Nanobody mutations against a bdelloid ubiquitin-like domain

The target is a ubiquitin-like domain-containing protein from Bdelloidea.

Target sequence: MVKVWVQCDKNTSEKIKIGPDSDIDDLKQKIFGKADKGKYQATYKGHVLRPSAKVPQDTTDETSIIFSKIGDGPTPGL

Starting nanobody, numbered sequentially along the chain: QVQLQESGGGLVQAGGSLRLSCAASGNTDSLYSMGWYRQAPGKEREFVAAILLGIYTDYADSVKGRFTISRDNAKNTVYLQMNSLKPEDTAVYYCASIGDDYWGQGTQVTVSS

Here is the predicted structure of the unmutated complex.
């Protein structure tokens, strides 16, 4: 198990444990479930991560993988 | 390695309230997202509410404004506060871990008119 920092939109970062060979699809499934994982896009250091990309292992509480719901457009204020 | 146990179900008159609890035990440190589902006789199980990463809440349209999901991290317990209950809310309610596919045994909620 490895630890990765994640957040949804502008919420606080959370640390979660996931398998060491996990990709972004696995991470989405862990957080959102199989049915809803496709509704979210992952961004890290300003880049969209493809579902097949490996989960980055250099995340911190200040630099986390950010999930945003697809189709919601830019995040409103807070 | 995770056990989920629902409680708080029962018989209540329409317009009444119930609070369901879901206590998690075992290796619970990886349960980041939890949900409530329900199944009425002869129907498929349906989504009711979820709390994702301990903070994001989501609700089925049929329960928005009446039901509230919350979590007590210190007790490893998730709650479903059900207000303004209707006969259509009658079902077995299941607690589940999202992403890990652990399920409780269910608790019966019966709303009489």
């Amino acid at each position: 198990m490895v630890k990765v920092w994640v957040q949804c939109d502008k919420n606080t970062s959370e640390k979660i444990k996931i398998g060491p060979d996990s990709d972004i699809d696995d991470l989405k499934q862990k957080i959102f479930g199989k049915a809803d994982k496709g509704k979210y896009q992952a961004t890290y250091k300003g880049h969209v991560l493809r579902p097949s990309a490996k989960v980055p292992q250099d995340t911190t509480d200040e630099t986390s993988i950010i999930f945003s719901k697809i189709g919601d457009g830019p995040t409103p204020g807070l | 390695q995770v056990q989920l146990q629902e409680s708080g179900g029962g018989l209540v008159q329409a317009g009444g309230s119930l609070r369901l609890s879901c206590a998690a035990s075992g290796n619970t440190d990886s349960l980041y997202s939890m949900g409530w589902y329900r199944q009425a006789p002869g129907k498929e199980r349906e989504f009711v509410a979820a709390i994702l990463l301990g903070i994001y809440t989501d609700y089925a349209d049929s329960v928005k404004g009446r039901f509230t999901i919350s979590r007590d991290n210190a007790k490893n317990t998730v709650y479903l506060q059900m207000n303004s209950l209707k006969p259509e809310d009658t079902a077995v309610y299941y607690c589940a871990s999202i992403g890990d596919d652990y399920w409780g045994q269910g608790t019966q909620v019966t709303v009489s008119s």

All structures and binding outcomes here are computational estimates, and none has been measured.

The first mutant combines Gly54Arg and Tyr56Val in the nanobody's CDR2, and predicted binding is stronger. Gly54 has no steady contact, whereas Arg54 forms a salt bridge with target Glu14. Val56 still packs on target Cys8 but gives up the tyrosine's contact with Asn11 and its hydrogen bond to the Cys8 backbone. Binder Leu53 also gains packing on target Gln7 and Cys8. The salt bridge plausibly contributes, though neither mutation is tested alone. This mutant becomes the incumbent, the best design so far, on which further mutations are made.

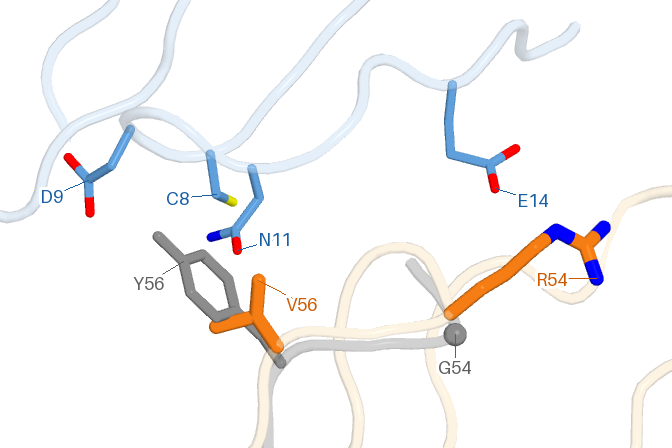
Gly54Arg and Tyr56Val near target Cys8, Asn11 and Glu14, with old side chains gray, new ones orange and target residues blue. Throughout, dashed lines are the polar contacts of just the one model drawn; some don't hold up in repeat predictions, and the text doesn't count them.

Leu52His, also in CDR2, is predicted to be very harmful. Leucine packs on Phe32 of a target helix, while histidine yields no reliable bound structure. A polar ring may suit this hydrophobic spot poorly.

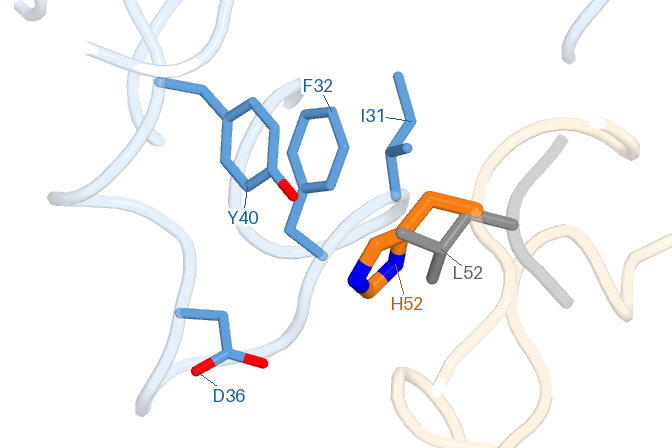
Leu52His beside target Ile31, Phe32, Asp36 and Tyr40.

With Leu53Val, predicted binding is weaker. Leucine spans target Val6, Gln7, Cys8 and Ile31, but valine reaches only Cys8 and Ile31. The shorter side chain probably underfills this largely nonpolar patch between strand and helix.

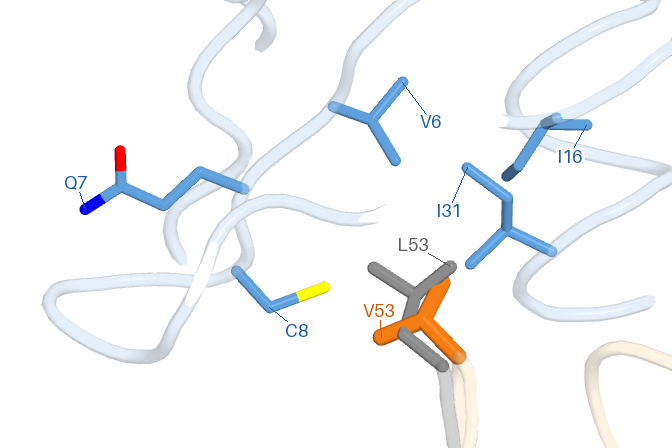
Leu53Val among target Val6, Gln7, Cys8 and Ile31.

Tyr32Phe in CDR1, together with Asp100Glu in CDR3, is expected to hurt badly. Phenylalanine keeps the packing on target Ile16 but loses Lys30 and, lacking a hydroxyl, the hydrogen bond to the Lys17 backbone. Glu100 preserves the aspartate's salt bridge with target Lys30. The visible losses are at binder position 32, but either mutation could be responsible.

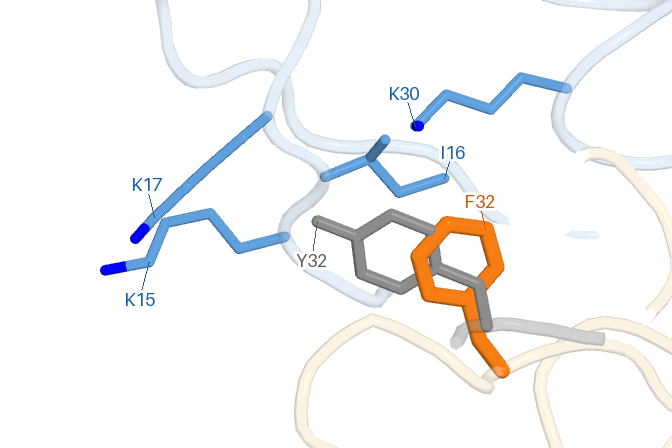
Tyr32Phe near target Ile16, Lys17 and Lys30.

Pairing Ile55Tyr with Val56Pro in CDR2 makes predicted binding much weaker. Tyr55 packs on target Asn11, which isoleucine only grazes. Pro56, however, loses valine's contact with target Cys8 and merely brushes Asn11, and binder Leu53 lets go of target Gln7. Proline restricts the backbone and may distort the loop.

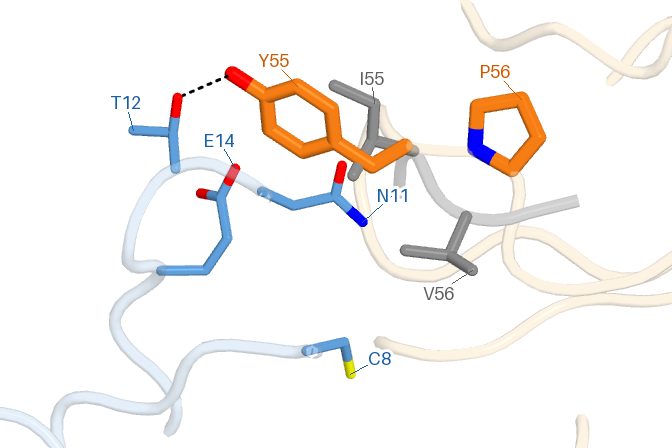
Ile55Tyr and Val56Pro near target Cys8, Asn11 and Thr12.

Leu31Phe with Leu52Tyr is predicted to be deleterious. CDR1 position 31 has no steady target contact with either side chain, and Tyr52 packs on target Phe32 just as leucine does. The contacts leave this result unexplained, and the incumbent stays.

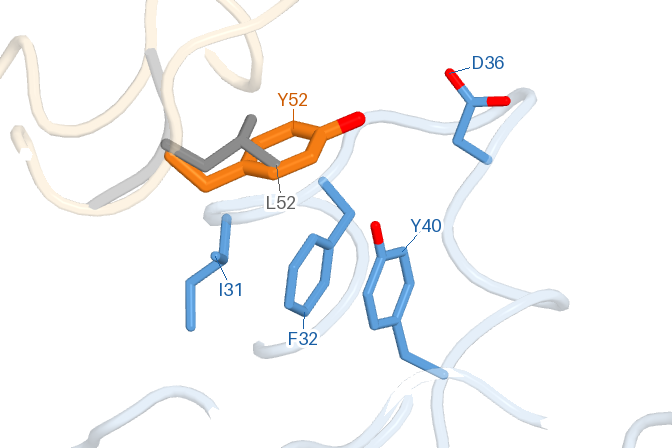
Leu52Tyr beside target Ile31, Phe32 and Tyr40.

The next mutant carries Met34Val, Leu52Tyr and Val56Tyr, and is predicted to be beneficial. Tyr52 now packs on target Ile31 as well as Phe32, and the restored Tyr56 adds target Tyr40 to its Cys8 contact. CDR1 position 34 makes no steady contact before or after. Broader aromatic packing is a reasonable explanation, but Tyr52 also appears in the preceding mutant, so its value may depend on its neighbors. All three mutations enter the incumbent.

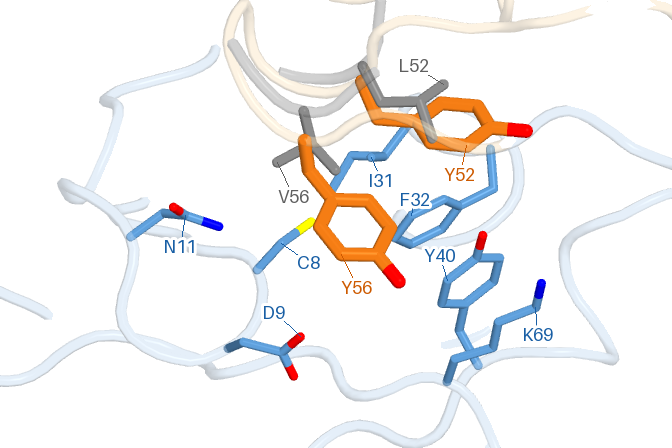
Leu52Tyr and Val56Tyr near target Cys8, Ile31, Phe32 and Tyr40.

Predicted binding is far weaker with Tyr32Phe and Arg54Val. Phe32 of the binder retains target Ile16 and Lys30 but again lacks the bond to Lys17. Val54 packs on target Glu14 and makes a backbone hydrogen bond to it, yet cannot replace the salt bridge. Binder Leu53 also loses target Gln7 and Cys8. These are the very contacts that arrive with Arg54, suggesting that it may help seat the loop.

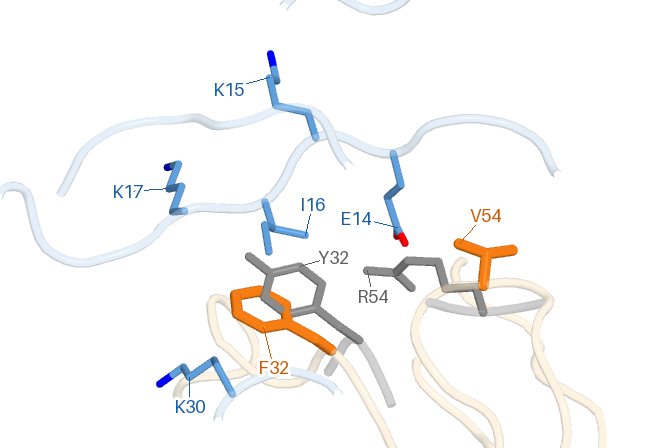
Tyr32Phe and Arg54Val near target Glu14, Ile16, Lys17 and Lys30.

Gly99Gln, alone in CDR3, is expected to help. Glycine lightly touches target Gln29, Lys30 and Gly33, and glutamine only grazes Lys30. Binder Tyr32 even loses its hydrogen bond to target Lys17, and binder Asp100 its salt bridge with target Lys30, so neither interaction appears essential. The contacts do not account for the gain, although replacing glycine might steady the loop. Gln99 is carried forward.

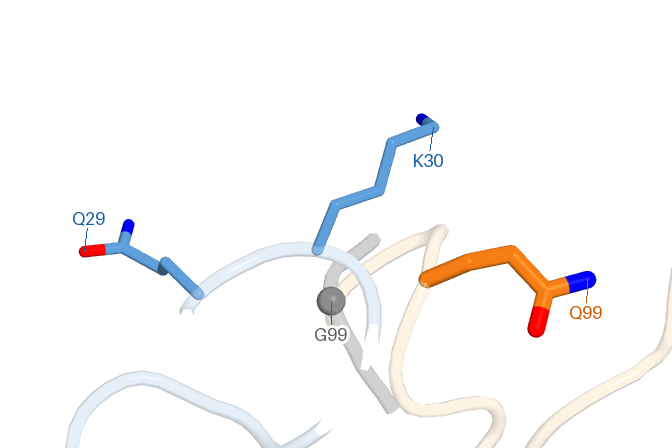
Gly99Gln beside target Gln29 and Lys30.

Arg54Lys and Asp58Tyr, both in CDR2, are together predicted to be very harmful. In the incumbent, Arg54 pairs with target Glu14, while Asp58 hydrogen-bonds to target Tyr40 and forms a salt bridge with Lys69. The mutant has no dependable bound structure. Lysine keeps its position's charge and tyrosine does not, making Asp58Tyr the likelier cause, though this is not isolated.

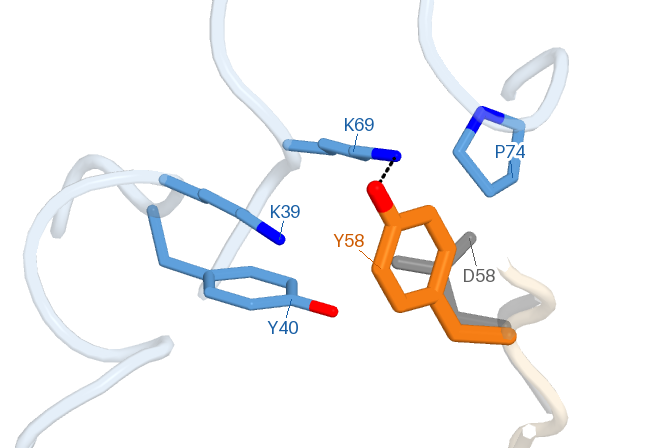
Asp58Tyr near target Lys39, Tyr40 and Lys69.

Leu53Ile plus Tyr56His gives much weaker predicted binding. Ile53 keeps all of leucine's partners and adds target Glu14, while His56 packs on target Cys8 and Tyr40 as tyrosine does. No lost contact explains the drop. Isoleucine, like valine, branches close to the backbone and may fit less well, or the smaller histidine ring may pack less effectively.

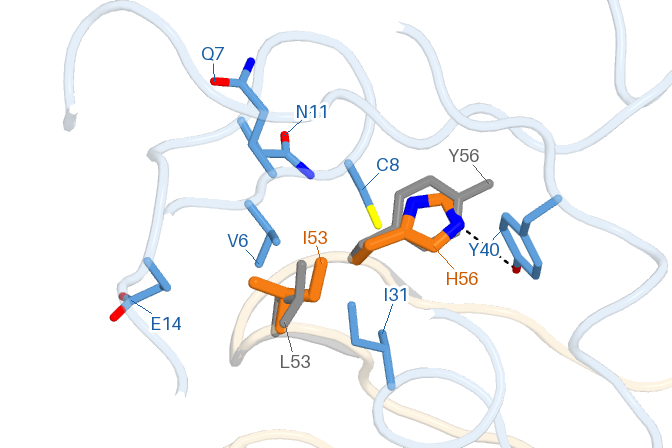
Leu53Ile and Tyr56His near target Val6, Cys8, Glu14, Ile31 and Tyr40.

The combination of Tyr32Glu, Ile55His and Tyr59Phe is expected to hurt. Glu32 still packs on target Ile16 but brings a negative charge close to Glu14, a likely source of repulsion. His55 keeps target Asn11, adds Thr12 and hydrogen-bonds to Glu14. CDR2 position 59 has no steady contact either way, and binder Tyr52 loses a contact it has in the incumbent, with target Tyr40.

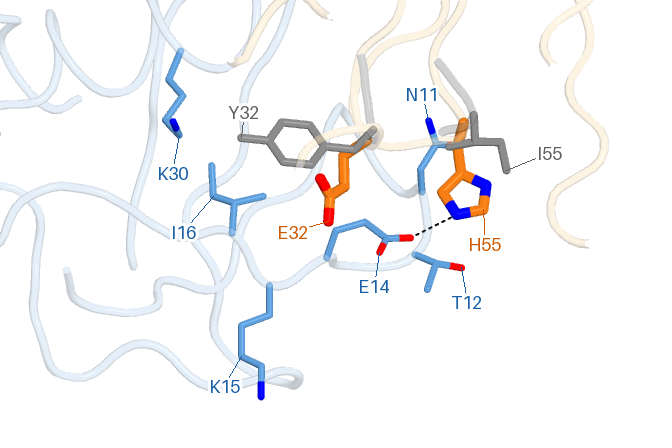
Tyr32Glu and Ile55His near target Asn11, Thr12, Glu14 and Ile16.

For Ile55His with Tyr59Lys, predicted binding is stronger. His55 packs on target Asn11 as isoleucine does, and Lys59, like tyrosine, has no steady partner. The contacts show no clear cause, though histidine may better suit this polar target loop. This mutant becomes the incumbent.

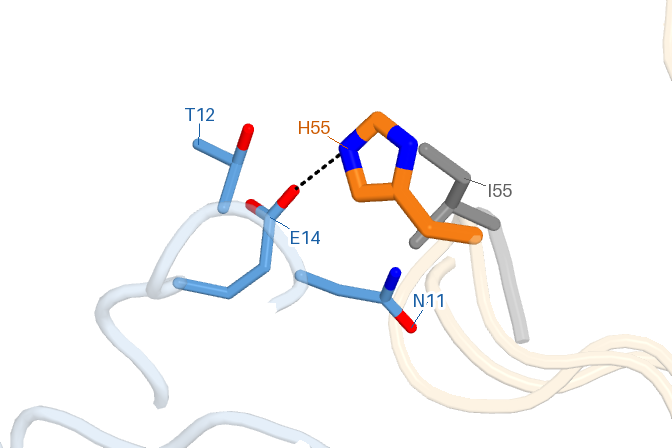
Ile55His beside target Asn11, Thr12 and Glu14.

The reversions His55Ile and Gln99Gly are together predicted to be deleterious. Ile55 keeps target Asn11, and Gly99 again brushes Gln29 and Gly33 as well as Lys30. Binder Tyr32 regains target Lys30 and the Lys17 hydrogen bond, while binder Asp58 loses its hydrogen bond to target Tyr40 and its packing on Lys69. CDR1 contacts may be recovered here at the expense of more useful ones in CDR2.

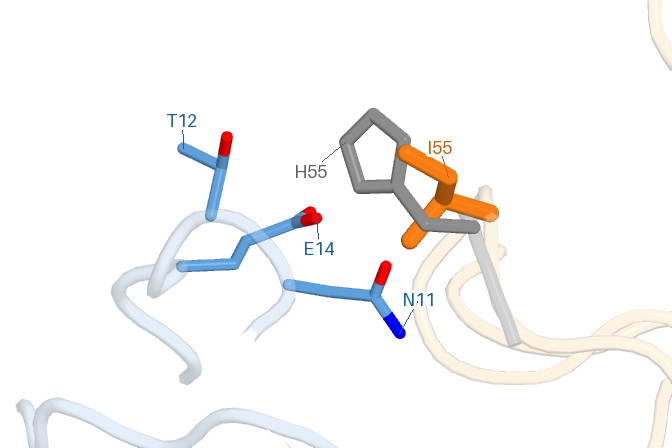
His55Ile near target Asn11, Thr12 and Glu14.

His55Ile alone also makes predicted binding weaker. Both side chains pack on target Asn11, so the preference may reflect polarity or shape. With Lys59 held constant, this comparison shows that histidine itself is favored over isoleucine, and His55 stays.

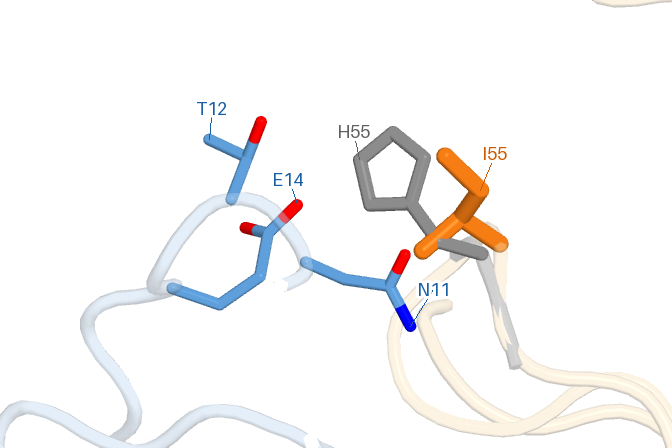
His55Ile beside target Asn11, Thr12 and Glu14.

Tyr32Asn, Tyr52Lys and Leu53Gln together are expected to hurt severely. The original side chains pack on target Ile16, the Ile31 and Phe32 patch, and the strand from Val6 to Cys8. Their polar replacements accompany a different binding pose. Asn32 hydrogen-bonds to target Asp25 and Asp26 and packs on Gln29, Lys52 forms salt bridges with Asp23, Asp25 and Asp26, and Gln53 grazes Lys34. These polar contacts apparently cannot make up for the lost hydrophobic packing.

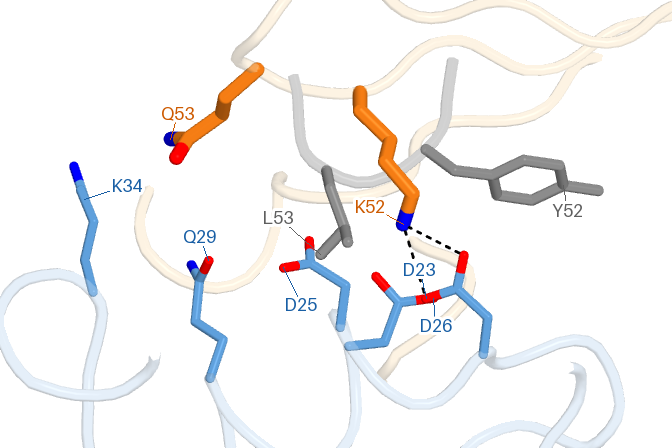
Tyr52Lys and Leu53Gln near target Asp23, Asp25, Asp26 and Lys34, with the old binder laid onto the new pose.

The best design overall is the mutant that introduces Ile55His and Tyr59Lys. It also carries Met34Val, Leu52Tyr, Gly54Arg and Gly99Gln. Its predicted binding is far stronger than that of the starting nanobody, and its interface is modelled with confidence.

Final sequence: QVQLQESGGGLVQAGGSLRLSCAASGNTDSLYSVGWYRQAPGKEREFVAAIYLRHYTDKADSVKGRFTISRDNAKNTVYLQMNSLKPEDTAVYYCASIQDDYWGQGTQVTVSS

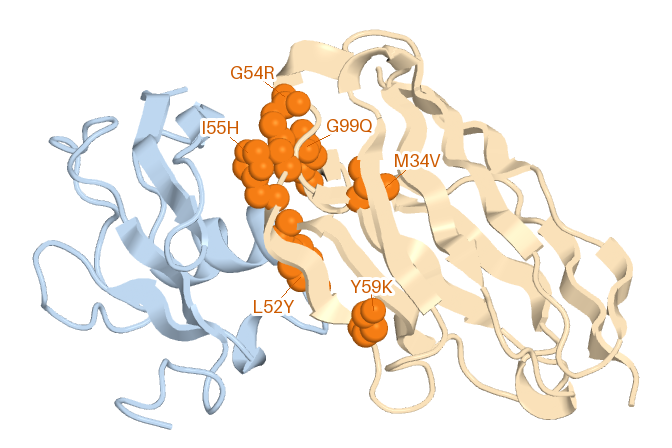
The final complex, with the target pale blue, the binder pale orange and side chains that differ from the start as orange spheres.

For this target, the predictions favor an interface carried mainly by CDR2, with a hydrophobic center. Binder Leu53 bridges the target's Val6 to Cys8 strand and Ile31. Tyrosines at binder positions 52 and 56 cover target Ile31, Phe32, Tyr40 and Cys8, although their support comes from a combined mutant. Around them, the favored residues are a positive Arg54 opposite target Glu14, a negative Asp58 opposite target Lys69 and Tyr40, and a polar His55 against target Asn11.

Outside CDR2, binder Tyr32 rests on target Ile16, Ser33 hydrogen-bonds to the target Ile31 backbone, and Ile98 packs on target Phe32. Glutamine is preferred to glycine at binder position 99, despite making little contact.

The predictions argue most directly against histidine at binder position 52, valine at 53 and a return to isoleucine at 55. Less certainly, because other mutations accompany them, they disfavor replacing Tyr32, Arg54 or Asp58, placing proline or histidine at 56, and making the hydrophobic center polar.